# Reading a minibinder's interface with a phage protein, side chain by side chain

The target, a phage protein from Bacillales: MTITVNAVRNAVIAKLNTFFPSPAYRKYGEEIAQGFQAPCFFIKLFPVQQTQIMGRRYSRQHTFNVHYFPSTDYSNEEMHSIAEQLYEVLEYITPAAMPVRGTKMKQEIHDSVLHFWVEYSFDVYKPIEETKMQKLEGVDFDNTRDNKIENNETDN

The starting design, a helical minibinder of 79 residues: GVEELLEEVRELKREVENDEGLTRSQAMRRFVRLAYAAQRELKENEGDGEAEAILEEVLATLYETINAIVDVFPDEFLQ

Folding the sequences together gives this model.
Amino acid sequence: MTITVNAVRNAVIAKLNTFFPSPAYRKYGEEIAQGFQAPCFFIKLFPVQQTQIMGRRYSRQHTFNVHYFPSTDYSNEEMHSIAEQLYEVLEYITPAAMPVRGTKMKQEIHDSVLHFWVEYSFDVYKPIEETKMQKLEGVDFDNTRDNKIENNETDN
Amino acid sequence: GVEELLEEVRELKREVENDEGLTRSQAMRRFVRLAYAAQRELKENEGDGEAEAILEEVLATLYETINAIVDVFPDEFLQ
Repeated sequence: MTITVNAVRNAVIAKLNTFFPSPAYRKYGEEIAQGFQAPCFFIKLFPVQQTQIMGRRYSRQHTFNVHYFPSTDYSNEEMHSIAEQLYEVLEYITPAAMPVRGTKMKQEIHDSVLHFWVEYSFDVYKPIEETKMQKLEGVDFDNTRDNKIENNETDN
Repeated sequence: GVEELLEEVRELKREVENDEGLTRSQAMRRFVRLAYAAQRELKENEGDGEAEAILEEVLATLYETINAIVDVFPDEFLQ
């Protein structure tokens, strides 16, 4: 079973909900529409990348920016405290019950917003394709031999 | 007042959505100022139903605005 992008995103949100429960900390993302209210997290998943490593092995990378808006707009101490927790809270997520480790974590604080970055990357494998022998008809002239290849609908 | 706050948030949203020359930091700084101003106004106008209705629109527009900011500047959040 392949770990989906939605499973990764939901696993990040689930970890945040476990350690920063609603309603004390609201979580916002592309699909949850409520009025803005701090303190809260806004979770952005950047475009997912999938890159062939070799053969049927591909790497899939999921990069998140987790914004934290503190309870008041000058709470650097609160933001540093949240950042320290996020390194531990997001170290592992379990999309589809499979643990994935976060990497490339960093924090940036400016304009009363904590920006916390984390990447979850893992390999995926393309399934072995079943072979289909026919391409048709056109016709290569007729020279046609393999009967199972065209399925055969013809004449078959 | 609260009507002016609503207009400021709507203006920020339009400037971001139309990519009118704001940097990510400029947009985020204005967003943060307006968001915390809206929360202060909500406390100060507790019990004033007309002001509260306007502030609900302000908060909803702020949510739309942060979504617009992250859509317009996705690459800049890696820095």

The site on the target combines strands, which carry Phe42, Lys44, His67 and Phe69, with loops that include Gly29 to Ala38, Pro70 to Asp73, and Asp111. The binder meets it with helices 2 and 3. Nothing here is measured: every structure and every outcome is a computed prediction.

Each mutant edits the working design, meaning the best binder so far, and is compared with it.

## Mutant 1

Q: What does Tyr63His, in helix 3, do?

A: Predicted binding is about the same, so the starting design stays. Tyrosine packs on target Tyr28 and hydrogen-bonds to the backbone of Gly29 and Ile32. Histidine instead packs on target Gly29 and Phe42 and bonds to the Glu30 backbone. Either polar ring seems able to serve this loop.

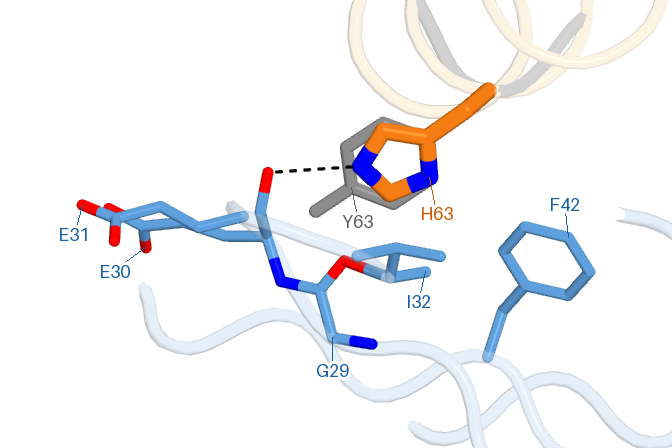
Tyr63His near target Gly29, Glu30 and Phe42, with the old binder overlaid on the new pose; old side chains are gray, new ones orange and target residues blue. These views use one predicted model apiece and draw its polar contacts as dashes; the text counts only contacts that most of the models share.

## Mutant 2

Q: How does Phe31Asp/Gln39Leu/Val70Ser, spanning both helices, fare?

A: It is expected to be a much weaker binder, and cannot be placed reliably on the target. In the working design, Phe31 lies against target Phe36 and Phe69, Gln39 bonds to the target's Ala38 backbone, and Val70 touches target Phe42 and Lys44. Putting a charge among aromatic rings is probably costly, but the edits cannot be judged separately.

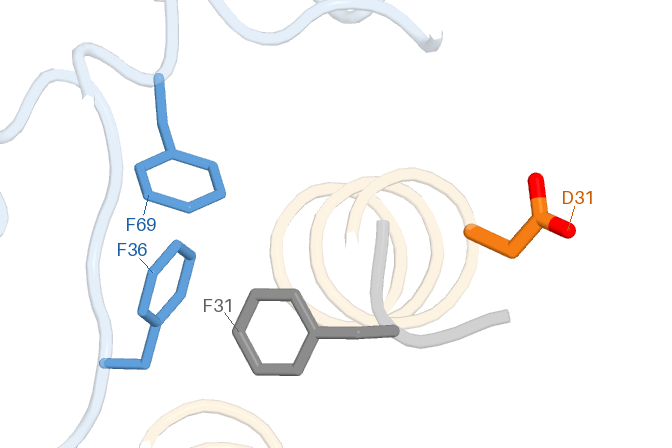
Phe31Asp beside target Phe36 and Phe69, with the mutant overlaid on the earlier pose.

## Mutant 3

Q: What about Arg29Asn/Tyr36Asn/Gln39Tyr, all in helix 2?

A: Again the prediction is a far weaker binder with no trustworthy position. The edits remove Arg29, which forms a salt bridge with target Asp111, along with Tyr36 and Gln39, which bond to the backbone of target Pro70 and Ala38 respectively. Any of these losses could contribute.

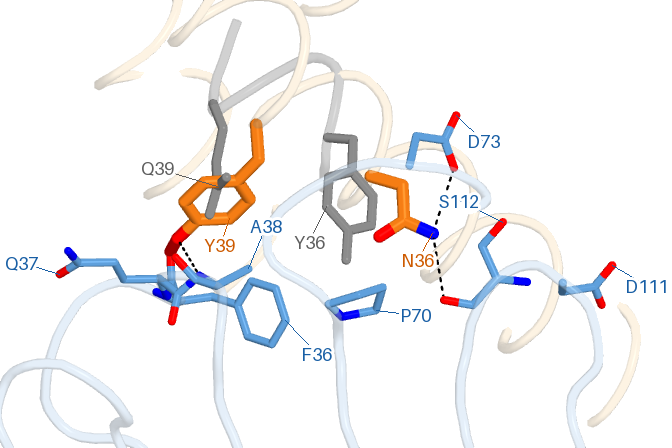
Tyr36Asn and Gln39Tyr, with target Ala38, Pro70 and Asp73.

## Mutant 4

Q: What happens with Ala35Phe in helix 2?

A: This is expected to be a much stronger binder, and it becomes the working design. Alanine reaches only target Phe36, while phenylalanine also covers Gln37, Ala38 and Phe69. Binder Leu62 and Tyr63 now pack on target Phe36 too, and Gln39 bonds to its backbone. The ring appears to fill a hydrophobic gap and help the binder close around that residue.

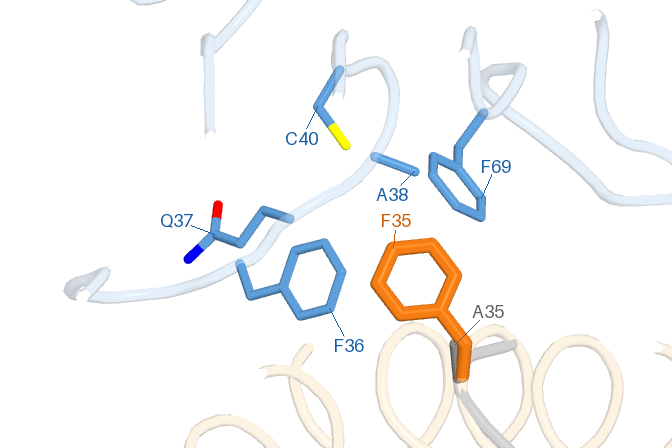
Ala35Phe among target Phe36, Gln37, Ala38 and Phe69.

## Mutant 5

Q: And Leu59Thr, in helix 3?

A: A weaker binder is expected, so leucine stays. It spans target Gly35 and Phe36, whereas threonine touches only Phe36. The shorter, more polar side chain probably covers this loop less well.

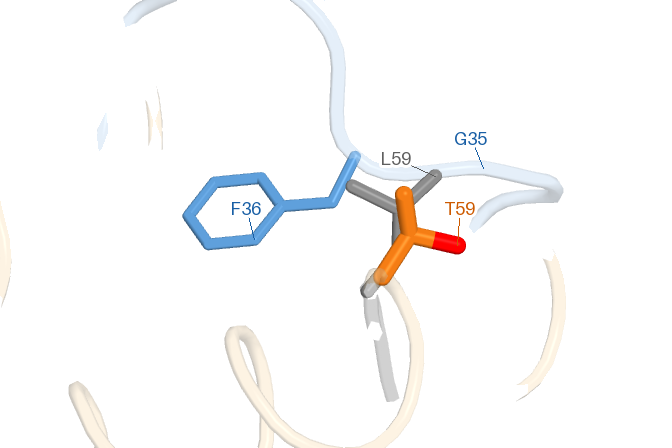
Leu59Thr beside target Gly35 and Phe36.

## Mutant 6

Q: How does Tyr63Trp compare?

A: It is expected to be a weaker binder and is set aside. Tryptophan keeps the bond to the target's Gly29 backbone and picks up Glu30, but loses the bond to Glu31 and the packing on Tyr28 and Phe42. The larger ring may fit poorly between loop and strand.

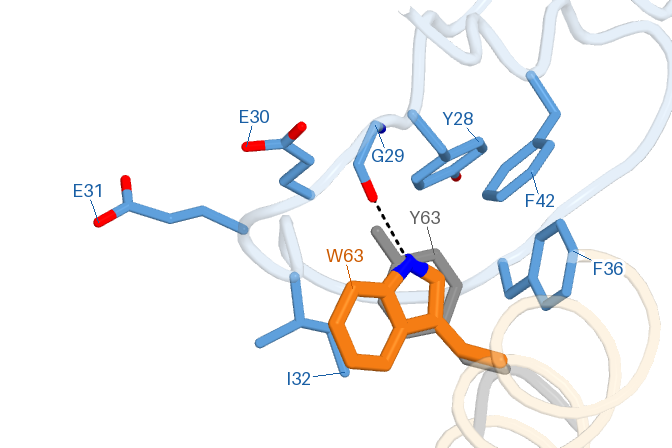
Tyr63Trp with target Tyr28, Gly29 to Ile32, Phe36 and Phe42.

## Mutant 7

Q: What comes of Leu42Asp/Tyr63Leu/Asn67Asp, across both helices?

A: The prediction is a weaker binder, and none of the edits is kept. Asp42 bonds to the target's Phe36 backbone, where leucine only grazed Gln37. Asp67 trades packing on target Phe42 for a salt bridge to Lys44. Leu63 still touches target Tyr28 and Phe42, but its side chain cannot hydrogen-bond to the loop. That loss, or the cost of stripping water from new charges, may outweigh the gains.

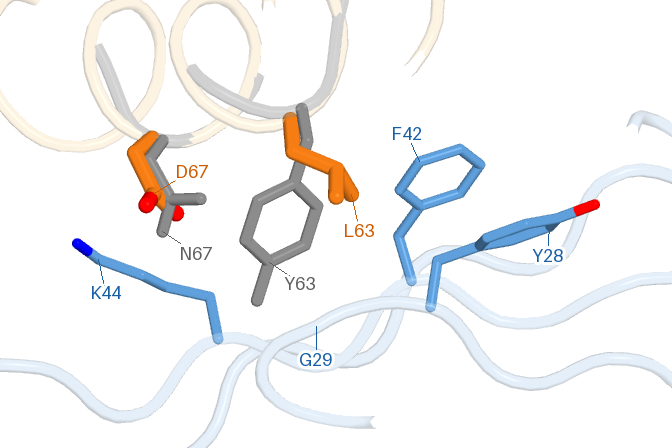
Tyr63Leu and Asn67Asp near target Tyr28, Phe42 and Lys44, with the old binder overlaid on the new pose.

## Mutant 8

Q: What is the effect of Phe35Met?

A: The mutant is expected to be an equally good binder, roughly, and phenylalanine stays. Methionine retains target Phe36, Ala38 and Phe69 but lets go of Gln37. Set beside alanine's result, this suggests that hydrophobic bulk matters more here than aromaticity.

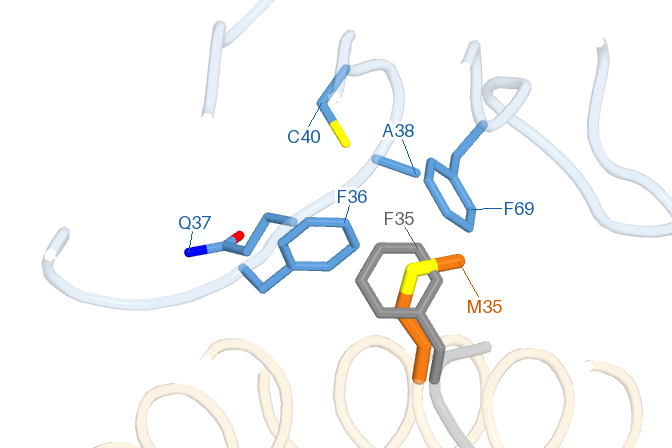
Phe35Met among target Phe36, Gln37, Ala38 and Phe69.

## Mutant 9

Q: Where does Leu62Met, in helix 3, lead?

A: To what is expected to be a weaker binder, so it is dropped. Both side chains pack on target Phe36, but with methionine, binder Phe31 and Tyr63 lose that ring and Gln39 loses its bond to the Phe36 backbone. Leucine's branched shape may hold the cluster together better.

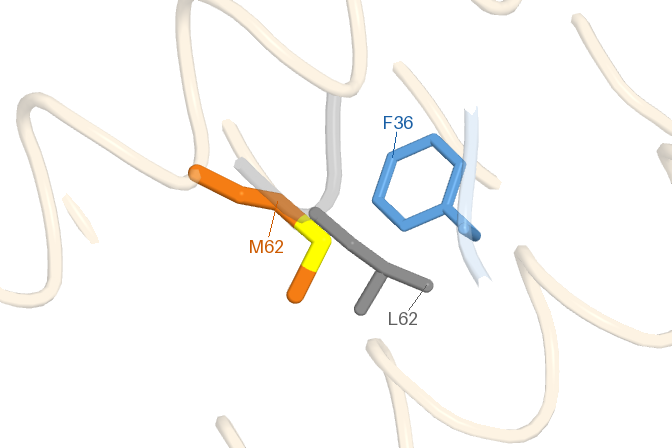
Leu62Met against target Phe36.

## Mutant 10

Q: What does Tyr36His do in helix 2?

A: A much weaker binder is expected, and tyrosine remains. It packs on target Ala38, Thr72 and Asp73 and hydrogen-bonds to the Pro70 backbone. Histidine keeps only Asp73, probably because it is too short to bridge the two loops.

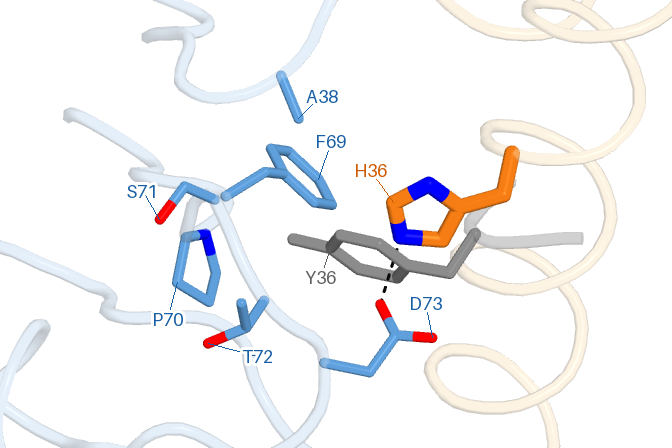
Tyr36His beside target Ala38 and Phe69 to Asp73.

## Mutant 11

Q: How does Val70Ile, in helix 3, turn out?

A: It is expected to be a weaker binder and is not kept. Isoleucine adds target Phe46 and His67 to valine's partners, Phe42 and Lys44, while binder Asn67 comes off target Phe42. The contacts do not clearly explain the decline.

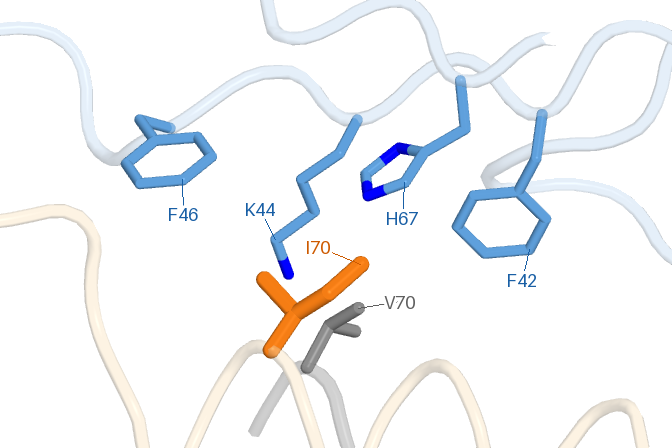
Val70Ile over target Phe42, Lys44, Phe46 and His67.

## Mutant 12

Q: What about Leu78Met, at the end of helix 3?

A: Predicted binding hardly moves, and leucine stays. Leucine touches target Phe46 and Trp117, methionine only Phe46, which hints that the Trp117 contact is worth little.

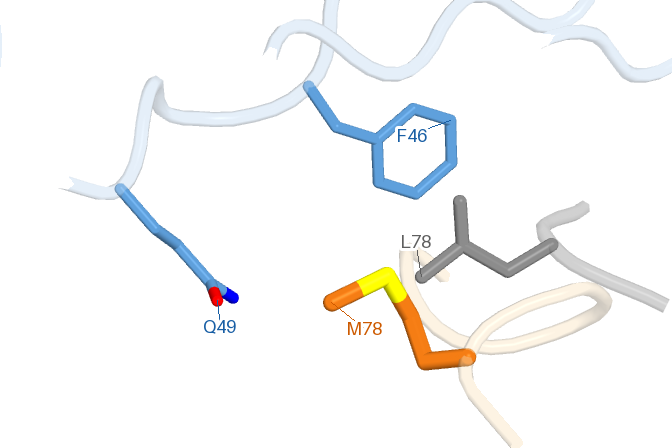
Leu78Met near target Phe46 and Gln49, with the old binder overlaid on the new pose.

## Mutant 13

Q: And Leu78Ile?

A: This too is expected to be a comparable binder, leaving the working design unchanged. Isoleucine likewise holds target Phe46 and gives up Trp117. The position seems to accept several hydrophobic shapes.

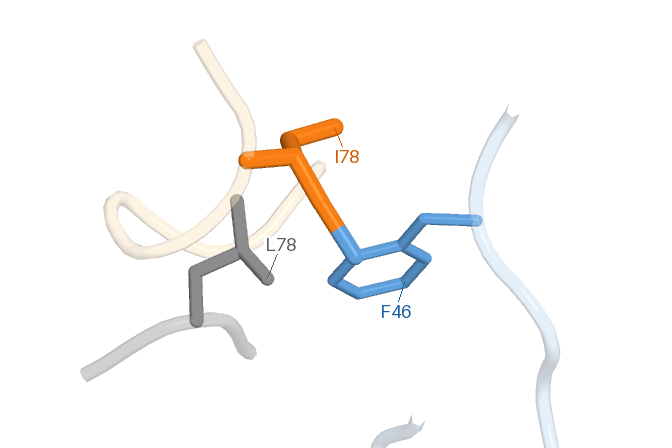
Leu78Ile against target Phe46, with the old binder overlaid on the new pose.

## Mutant 14

Q: What follows from Val32Ala in helix 2?

A: The mutant is expected to be a much weaker binder, so valine stays. It only brushes target Asp111, Ser112 and Val113, and alanine brushes just Asp111, so direct contacts explain little. Binder Tyr36, one turn away, loses target Ala38, suggesting that valine may brace its neighbor.

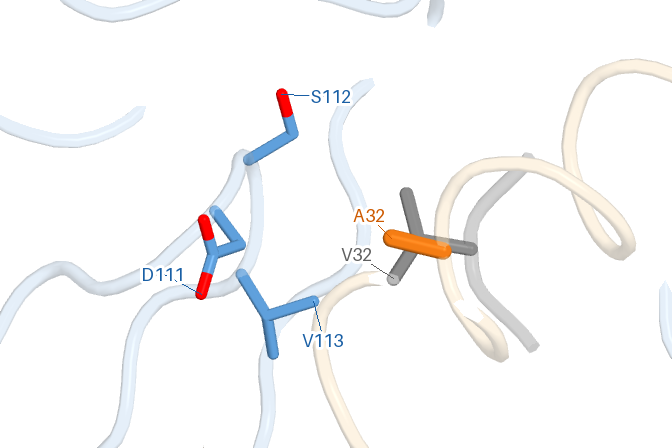
Val32Ala facing target Asp111, Ser112 and Val113.

## Mutant 15

Q: How does Tyr63His/Ile66Leu/Pro74Glu, all in helix 3, perform?

A: It is expected to be a stronger binder, and all three edits enter the working design. His63 keeps the bond to the target's Gly29 backbone but drops Tyr28 and Glu31. Leu66 holds target Phe42 and exchanges Phe36 for Phe69. Glu74 packs on target Phe46 and Pro47, where proline had no lasting partner, and binder Asn67 gains a bond to the target's Glu30 backbone.

Removing a proline may also relax the helix. Tyr63His alone was neutral in the starting design, but no single edit can be credited here.

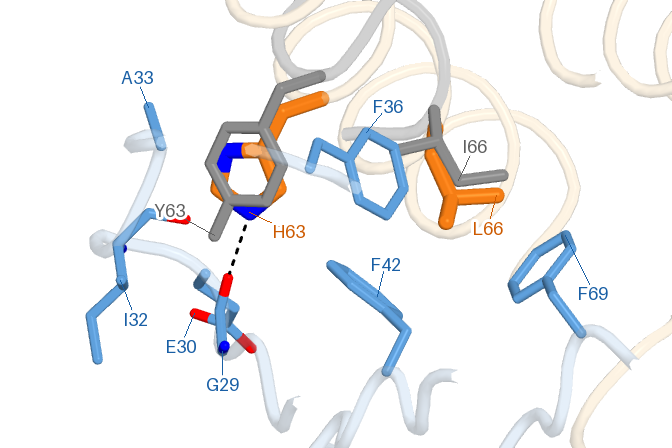
Tyr63His and Ile66Leu with target Gly29, Ile32, Phe36, Phe42 and Phe69.

## Mutant 16

Q: What does Tyr36His do in this setting?

A: A weaker binder is predicted, and tyrosine is retained. Histidine now hydrogen-bonds to target Asp73, but still gives up Ala38, Thr72 and the Pro70 backbone. The new bond apparently cannot replace tyrosine's reach.

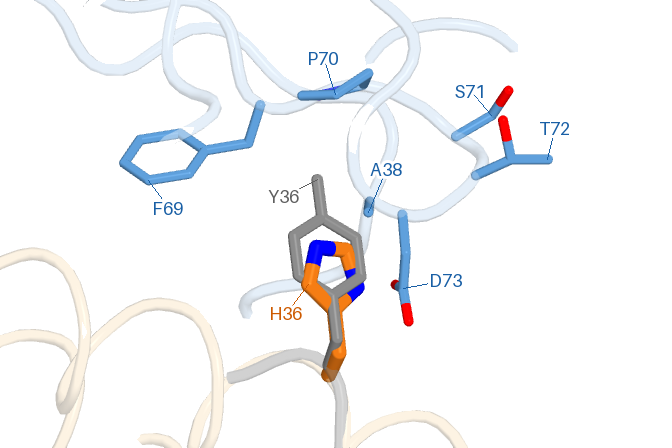
Tyr36His near target Ala38, Pro70, Thr72 and Asp73.

## Mutant 17

Q: What is the result of Phe77Tyr, late in helix 3?

A: This mutant is expected to be a stronger binder and takes over as the working design. Both rings pack on target Phe46 and His67. Tyrosine also reaches Asn65 and His115 and hydrogen-bonds to His67, though a backbone bond to target Trp117 disappears. Its hydroxyl likely suits this partly polar patch.

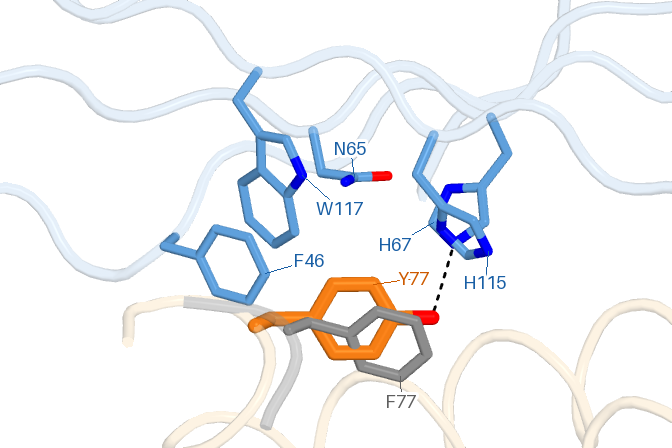
Phe77Tyr among target Phe46, Asn65, His67, His115 and Trp117.

## Mutant 18

Q: How about Leu42Tyr in helix 2?

A: No real change in binding is predicted, and leucine stays. Leucine now rests on target Gln37, whereas tyrosine finds no stable partner. This contact at the rim seems dispensable.

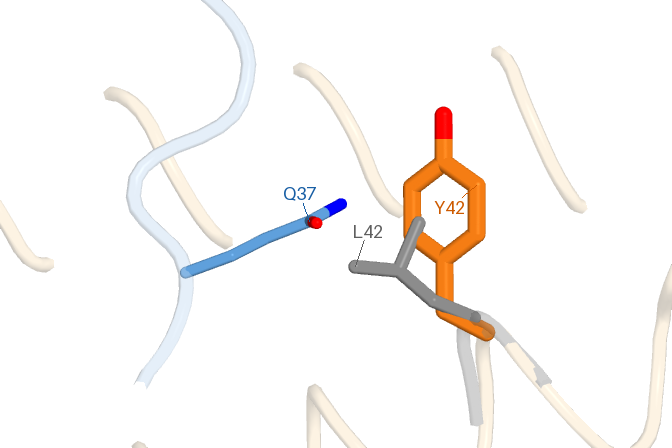
Leu42Tyr near target Gln37.

## Mutant 19

Q: What does Val70Ile do in the current working design?

A: It is expected to be a similar binder, so valine remains. Isoleucine adds target Phe42 and His67 to Lys44 and Phe46, and binder Asn67 again loses target Phe42. As in mutant 11, touching more of the target brings no predicted gain.

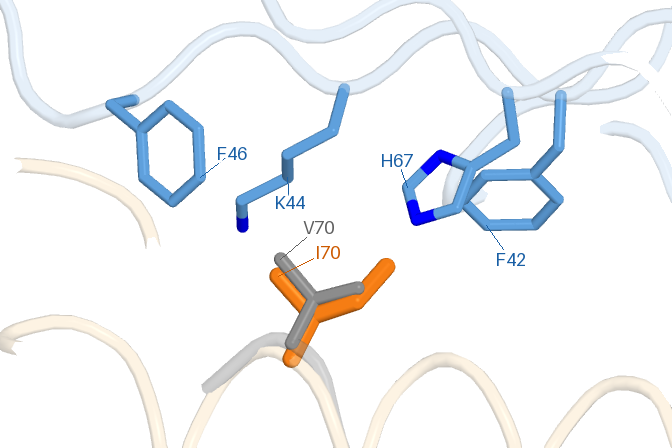
Val70Ile with target Phe42, Lys44, Phe46 and His67.

## The final design

The best design is mutant 17, which carries Ala35Phe/Tyr63His/Ile66Leu/Pro74Glu/Phe77Tyr. It is expected to be a much stronger binder than the start, and its interface is modelled with confidence.

Its sequence: GVEELLEEVRELKREVENDEGLTRSQAMRRFVRLFYAAQRELKENEGDGEAEAILEEVLATLHETLNAIVDVFEDEYLQ

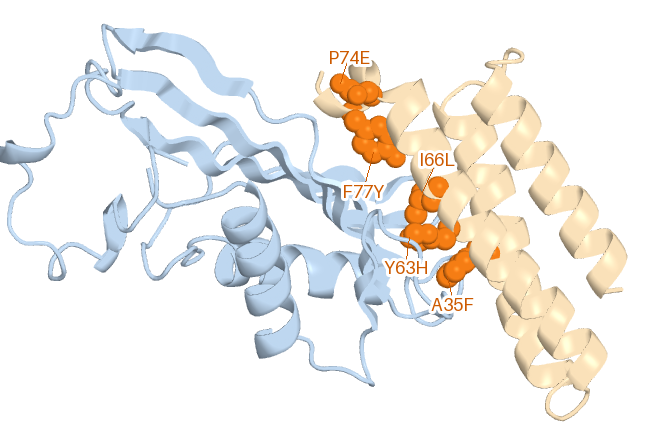
The final complex, with the target pale blue, the binder pale orange and side chains that differ from the start as orange spheres.

## What this target wants

The predictions favor a hydrophobic cluster around target Phe36 and Phe69. That means a large nonpolar side chain, phenylalanine or methionine, at binder position 35 and leucines at 59 and 62, with Phe31 and Leu66 completing the cluster.

They also favor rings that can hydrogen-bond: binder Tyr36 reaching the target's Pro70 backbone, histidine or tyrosine at 63 for the Gly29 loop, and Tyr77 against target His67. Valine is preferred to alanine at binder position 32 and suffices at 70, while 42 and 78 tolerate the single edits tried.

The predictions argue against shortening binder residues 32, 36 or 59, against methionine at 62 and tryptophan at 63, and against replacing several contact residues at once with small polar or charged ones.